Substitutions in a minibinder against a bacterial DUF6484 protein

The target is a bacterial protein containing a DUF6484 domain, and the sequence used may represent only part of it.

Target sequence: MQTTQIENNDTQISQKIEGVVIGLLLSINNDGSPLVAFPRNPDEAAIPARSTVAMQSKDVGCEVALMFEGGDSRMPLIIGKIQQVVTEKNAQDESANAELDGESIVLSARQNITLKCGKASITLTKSGKVILRGAYVLSRSSGVNRIKGGSVQIN

Starting binder, 90 residues: SPEVDYEESLPLESDGDSKDKYSVRVRLDEKTGTAYVKIYKNGKLIEEFSEKSKSPEDFKHLPRVLRILKNELRVTLRQFRRILRRFFRQ

Predicted structure:
Amino acid sequence: MQTTQIENNDTQISQKIEGVVIGLLLSINNDGSPLVAFPRNPDEAAIPARSTVAMQSKDVGCEVALMFEGGDSRMPLIIGKIQQVVTEKNAQDESANAELDGESIVLSARQNITLKCGKASITLTKSGKVILRGAYVLSRSSGVNRIKGGSVQIN
Amino acid sequence: SPEVDYEESLPLESDGDSKDKYSVRVRLDEKTGTAYVKIYKNGKLIEEFSEKSKSPEDFKHLPRVLRILKNELRVTLRQFRRILRRFFRQ
Repeated sequence: MQTTQIENNDTQISQKIEGVVIGLLLSINNDGSPLVAFPRNPDEAAIPARSTVAMQSKDVGCEVALMFEGGDSRMPLIIGKIQQVVTEKNAQDESANAELDGESIVLSARQNITLKCGKASITLTKSGKVILRGAYVLSRSSGVNRIKGGSVQIN
Repeated sequence: SPEVDYEESLPLESDGDSKDKYSVRVRLDEKTGTAYVKIYKNGKLIEEFSEKSKSPEDFKHLPRVLRILKNELRVTLRQFRRILRRFFRQ
């Protein structure tokens, strides 16, 4: 812990930051260096960071795990990207396969969903069709196996 | 208006070779922790929404981030949406 009442040495300029801090990637400089913001930064500017992982422009806006070299707030080091659990509606609108809370899985798409393996498939369409296709289809239950519709056509 | 806590307008970078000009206007209401966002394409309003912050601590950081994005760093619309998402509820 450094005191602020002594201005004689560079080690007295800022408080040390220990441990992992969650920051935000704001930009990638032209030289490739990532620029980060974090709450414990005394400056109002984005700070260039070194990184143990590749940082690309597609990563702008993501949270990053930071440590600080020598505890110096001017020396952020990115040690990882914070992975996002896909829970945004926008992400699910793009036919993403997502898990919700671990109790159930809901798959959603605006046009269709297709599960396919070779010649076998199950397709759900926007119009409400459920289409099963395969060289062999088996429906089996230990209890009732029920088929209901306005009409049922066989052959 | 005397009750506007913070308002900022910032231009955005073009995405790829597009010549469309995008900009945003953000108004923050610190009492409610709500951001009001308007997105413009070539001067025309194309999107308007509000979002409540994930936490008060994150919300206090948002004006600093917006000033950086206005004055020092330019981002695309896609990047701007991603940055804002950090501060809002899912």

The target site combines strand residues, including nonpolar Leu24 and Leu26 and acidic Glu63, with a loop from Pro39 to Ala46 and a segment from Ser57 to Gly61. The binder meets it with two helices and their connecting loop. All structures, and all verdicts on whether a change helps, harms or preserves binding, come from computation rather than measurement. Each round modifies the parent sequence, the best design so far.

Round 1. Glu72Leu/Ile83Trp/Arg86Asn/Gln90Asn gives a predicted loss. In the parent, binder Glu72 touches target Ala45, Ile83 rests against target Gly61, and Arg86 lies along target Leu24 while forming a salt bridge with Glu63. The variant cannot be placed reliably. Losing that charge pair or crowding Gly61 with tryptophan could be responsible, but the effects are not separable.

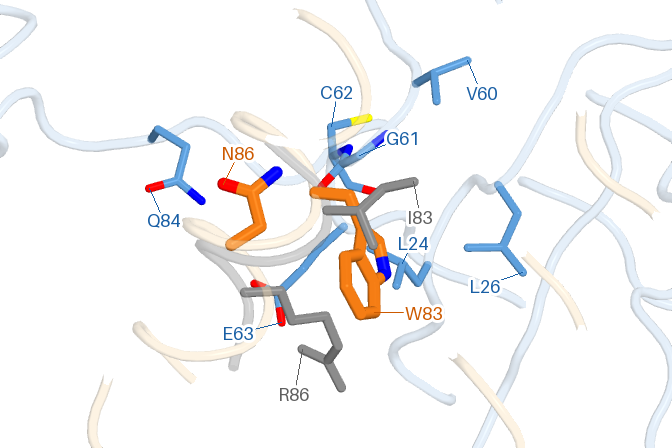
Arg86Asn and Ile83Trp overlaid on the parent pose near target Leu24, Gly61 and Glu63, with old side chains gray, new ones orange and target residues blue. Dashes in these pictures mark polar contacts in a single prediction; the discussion ignores those that don't recur across predictions.

Round 2. Arg82Ile comes out behind in the prediction, with no dependable binding geometry. From the second helix, binder Arg82 hydrogen-bonds to the backbone of target Lys58 and Val60 and touches Gly61. Isoleucine is shorter and has no side-chain donors, so it presumably leaves this backbone without a partner.

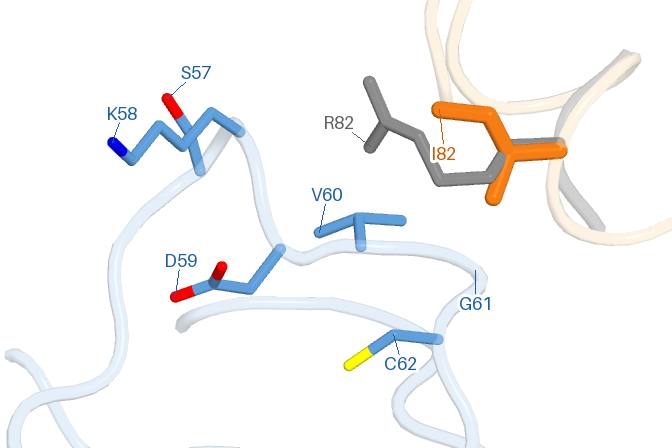
Arg82Ile overlaid on the parent pose beside target Lys58, Val60 and Gly61.

Round 3. Leu73Lys/Ile83Met/Arg85Glu/Arg89Glu is predicted to be deleterious, and its placement is uncertain. Binder Leu73, in the connecting loop, normally lies against target Leu26, Ser27 and Leu35, a largely nonpolar patch that may suit lysine poorly. Arg85 and Arg89 have no stable contacts, but reversing both makes the binder less positive near an acidic site. Either change, or methionine beside target Gly61, could contribute.

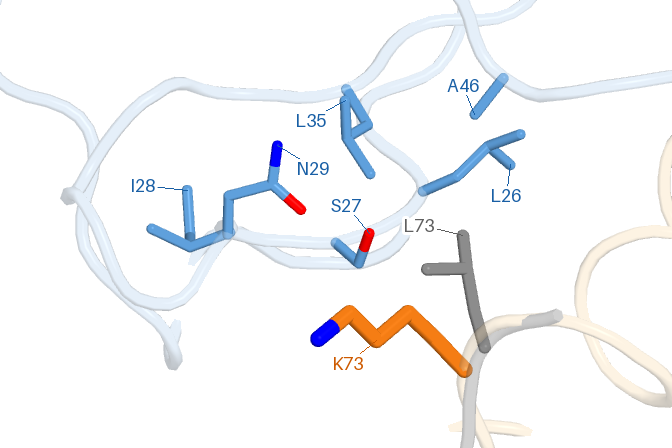
Leu73Lys near target Leu26, Ser27 and Leu35.

Round 4. Arg82Trp scores below the parent sequence, and the model settles on no clear arrangement. Tryptophan has bulk and a ring NH, but lacks arginine's flexible reach and positive charge. Together with isoleucine, it suggests that filling space beside target Gly61 cannot replace the hydrogen bonds to Lys58 and Val60.

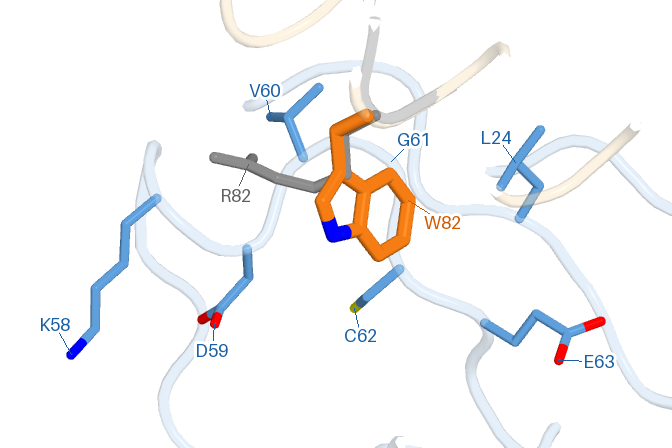
Arg82Trp overlaid on the parent pose beside target Lys58, Val60 and Gly61.

Round 5. Glu72Lys is less likely to bind, by the model. Binder Glu72, on the first helix, only touches target Ala45, yet reversing its charge leaves the whole complex poorly defined. That modest contact does not explain the result, though an acidic side chain may suit the nearby backbone NH groups better.

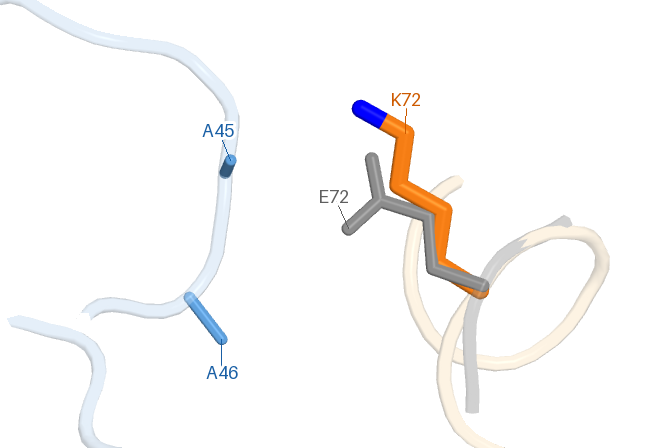
Glu72Lys overlaid on the parent pose near target Ala45 and Ala46.

Round 6. Leu73Pro is predicted to be neutral. Proline keeps the contact with target Ser27 but gives up Leu26 and Leu35, and the binder shifts position. Leucine's full nonpolar reach thus seems dispensable here. The starting design remains the parent.

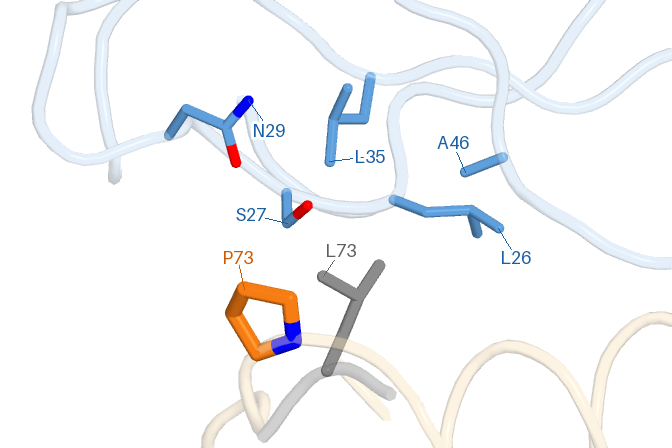
Leu73Pro near target Leu26, Ser27 and Leu35.

Round 7. Arg86Leu brings a predicted loss and no trustworthy pose. Leucine could in principle cover target Leu24, as the aliphatic stem of binder Arg86 does, but it cannot pair with Glu63. The salt bridge therefore looks important, which would also fit the asparagine variant in round 1.

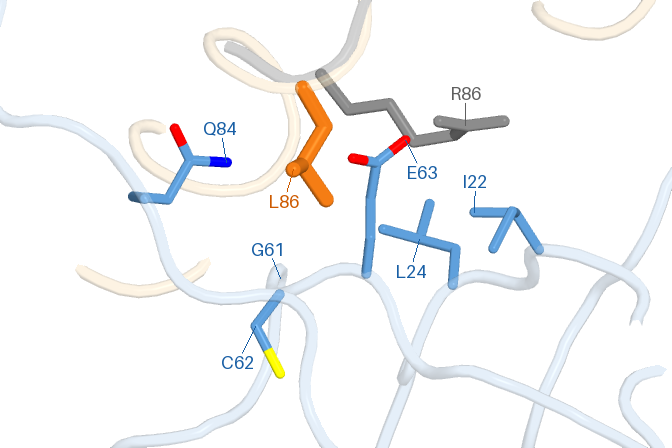
Arg86Leu overlaid on the parent pose near target Leu24 and Glu63.

Round 8. His61Tyr yields a predicted gain. On the binder's first helix, histidine touches only target Pro39. Tyrosine reaches Leu24, Ala37 and Phe38 as well, and hydrogen-bonds to the backbone of Ala37 and Phe38. The larger ring probably covers more nonpolar surface while its hydroxyl anchors it. This variant becomes the parent sequence.

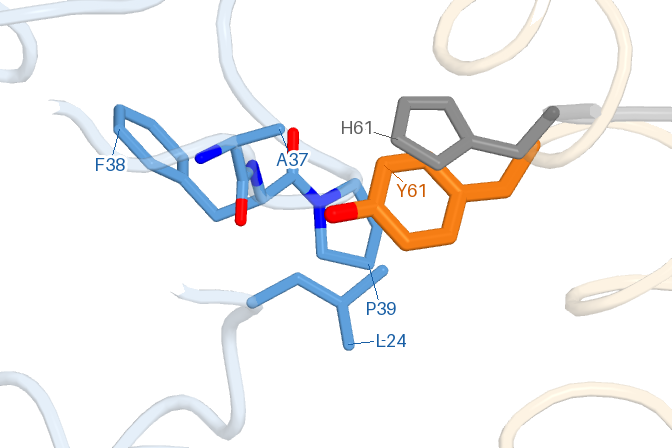
His61Tyr with target Leu24, Ala37, Phe38 and Pro39.

Round 9. Tyr61Phe/Glu72Pro/Gln79Phe/Gln90Arg scores below its parent in the prediction. Binder Phe61 keeps the ring contacts but loses the backbone hydrogen bonds. Pro72, an awkward residue for a helix, loses both target Ala45 and the hydrogen bond that Glu72 makes to the Ala46 backbone in this parent. Phe79 extends from target Val60 to Leu26 and Gly61, while Arg90 finds no partner. The added nonpolar contact apparently does not offset the other changes.

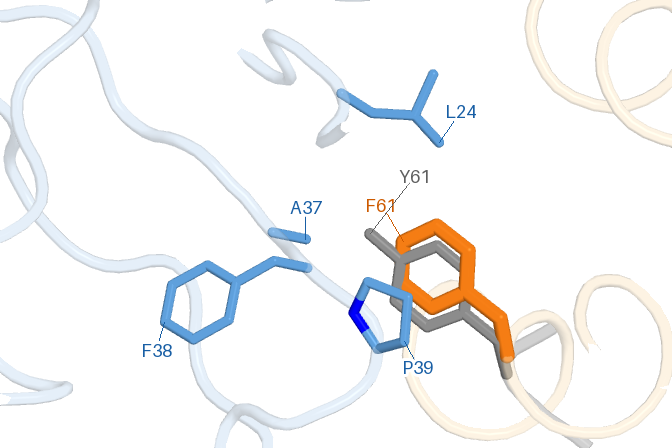
Tyr61Phe with target Leu24, Ala37, Phe38 and Pro39.

Round 10. Tyr61Leu/Arg67Met/Leu69Tyr/Glu72Leu produces a large predicted loss, leaving the binder's position unresolved. The substitutions remove the ring and hydroxyl of binder Tyr61, the Arg67 salt bridge with target Glu44, and the Glu72 side chain that bonds to target Ala46. They also enlarge Leu69, which only grazes target Leu26. Stripping so much polar chemistry from the first helix is a plausible cause.

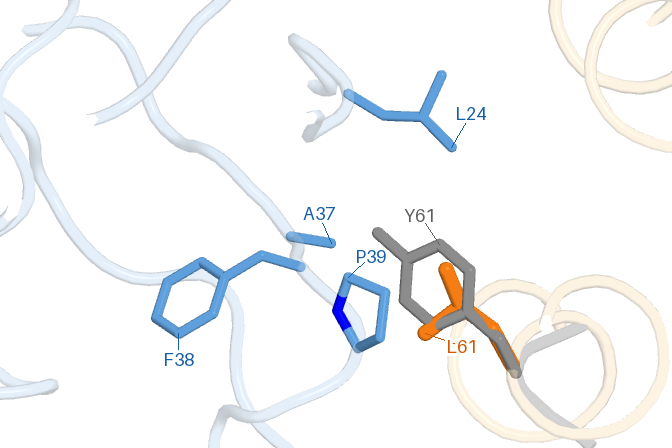
Tyr61Leu overlaid on the parent pose near target Leu24, Ala37, Phe38 and Pro39.

Round 11. Gln79Glu leaves predicted binding essentially unchanged. At this position on the binder's second helix, both residues lie against target Val60. Their similar shapes probably preserve the contact regardless of charge. The substitution is not retained.

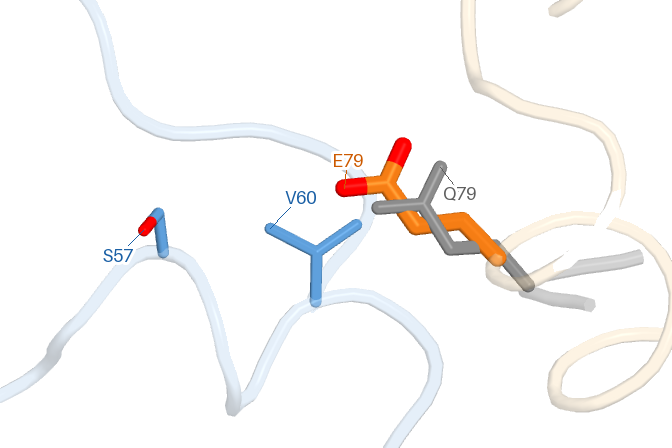
Gln79Glu near target Ser57 and Val60.

Round 12. Pro63Ala comes out ahead in the prediction. Neither residue at binder position 63 touches the target consistently, so direct contacts do not explain the gain. Alanine favors helices and restores a backbone NH, which may steady the helix carrying Tyr61, Arg64 and Arg67. Ala63 joins Tyr61 in the parent sequence.

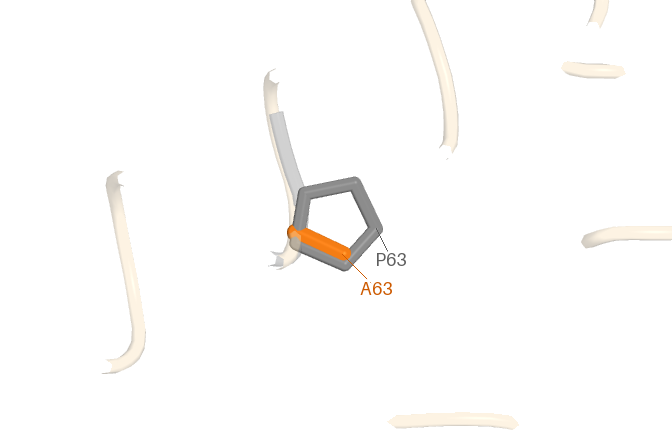
Pro63Ala in the binder, with no target residue close enough to be drawn.

Round 13. Asp17Asn/Leu73Thr/Gln79Phe/Arg82Lys is predicted to be deleterious. Binder Thr73 loses leucine's contacts with target Leu26 and Ser27. Lys82 preserves the hydrogen bonds to target Lys58 and Val60 but no longer reaches Cys62, and Phe79 again adds Leu26 and Gly61. Binder Ile83 trades Leu26 for Leu24, Ile68 gains Glu44, and position 17 stays out of contact. No single cause is isolated, although phenylalanine's broader footprint again comes without a net benefit.

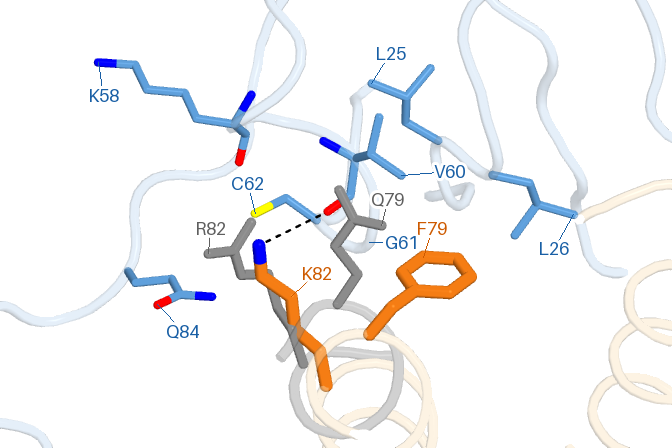
Arg82Lys and Gln79Phe near target Leu26, Lys58, Val60, Gly61 and Cys62.

Round 14. Gln79Glu, now on the Ala63 background, is predicted to be neutral. The contact with target Val60 persists, and binder Arg85 picks up target Asn90 without evident benefit. Position 79 again appears to tolerate either amide or acid, and the parent keeps glutamine.

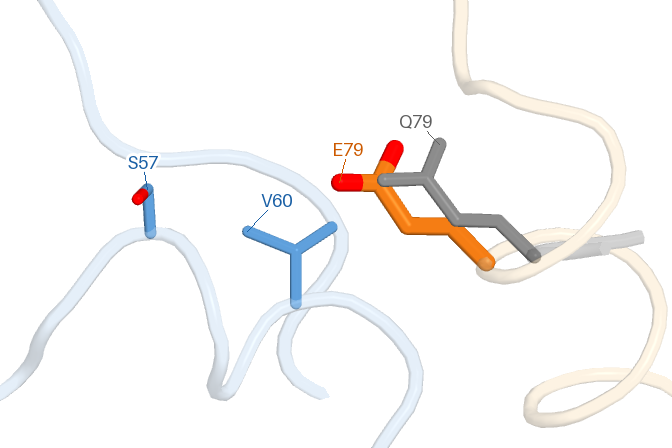
Gln79Glu beside target Ser57 and Val60.

Round 15. Tyr61Phe/Glu72Asp/Ile83Leu/Gln90Arg falls behind in the prediction. Binder Phe61 retains the ring contacts but loses the hydrogen bond to target Ala37. Asp72 only brushes target Glu44 and Ala45, without the bond to Ala46, and Arg90 loses glutamine's faint contact with target Lys89. Leu83 adds target Leu24 to Leu26 and Gly61, while binder Arg64 gains a hydrogen bond to the Pro39 backbone and Ile68 reaches Glu44. As in round 9, the loss coincides with missing hydrogen bonds at both 61 and 72, so neither can be blamed alone.

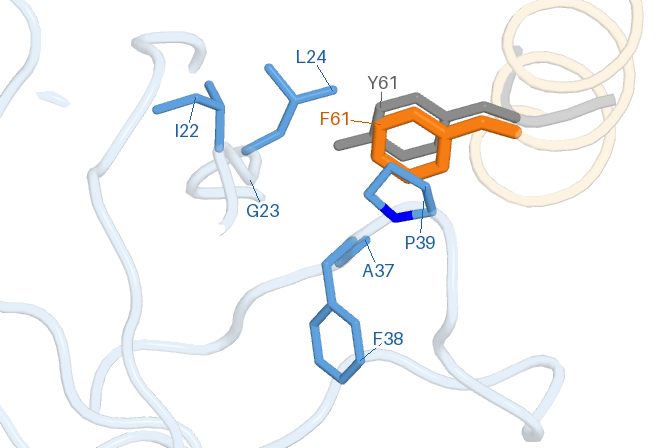
Tyr61Phe with target Leu24, Ala37, Phe38 and Pro39.

Round 16. Gly33Leu/Glu72Asp/Leu73Val/Gln79Glu is predicted to be beneficial. Here binder Asp72 keeps both the contact with target Ala45 and the hydrogen bond to Ala46, so the shorter acid can serve in this context. Val73 holds target Ser27 but releases Leu26, and Glu79 stays against Val60. Binder Ile68 gains target Glu44, while Tyr61 loses its nonpolar contact with Ala37. These small changes do not clearly explain the gain. Leu33 makes no steady target contact and might stabilize its binder strand, but that effect is not isolated. All four substitutions are kept.

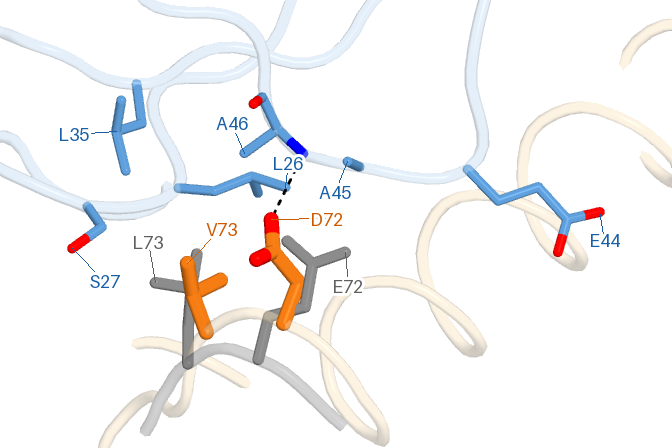
Leu73Val and Glu72Asp near target Leu26, Ser27, Ala45 and Ala46.

The best design overall carries Gly33Leu/His61Tyr/Pro63Ala/Glu72Asp/Leu73Val/Gln79Glu. It comes out far ahead of the starting binder in the prediction, with a confidently modelled interface.

Final sequence: SPEVDYEESLPLESDGDSKDKYSVRVRLDEKTLTAYVKIYKNGKLIEEFSEKSKSPEDFKYLARVLRILKNDVRVTLREFRRILRRFFRQ

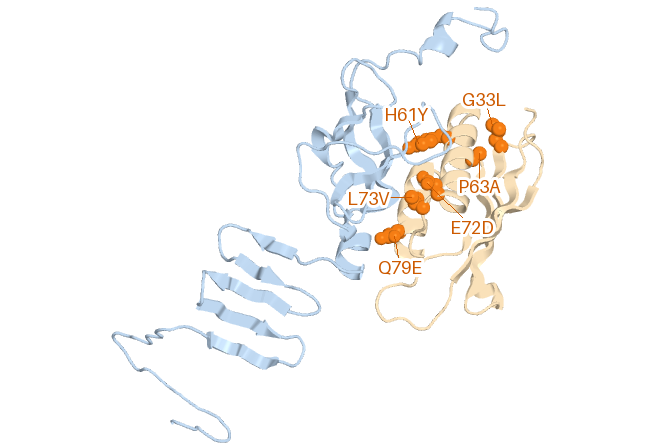
The whole final complex, with the target pale blue, the binder pale orange and side chains that differ from the start as orange spheres.

Against this target, the predictions favor side chains that bond to exposed backbone and pair with acidic residues around a nonpolar center. On the binder's first helix, they favor tyrosine at 61, covering target Phe38 and Pro39 and bonding to Ala37, and an acid at 72, bonding to Ala46. Alanine is preferred to proline at 63. Binder Arg64 bonds to the target Asn41 backbone and Arg67 pairs with Glu44, though neither is tested alone.

On the second helix, the predictions favor arginine at 82 for the backbone of target Lys58 and Val60, and at 86 for Glu63. Binder Ile68 and Ile83 cover target Leu26, and Phe87 covers Leu24. Position 73 accommodates leucine, proline or valine against target Ser27, and position 79 takes glutamine or glutamate against Val60.

The clearest choices to avoid are hydrophobic replacements at 82 or 86 and lysine at 72. Removing the Tyr61 hydroxyl or placing phenylalanine at 79 also accompanies predicted losses, but only in combination with other substitutions.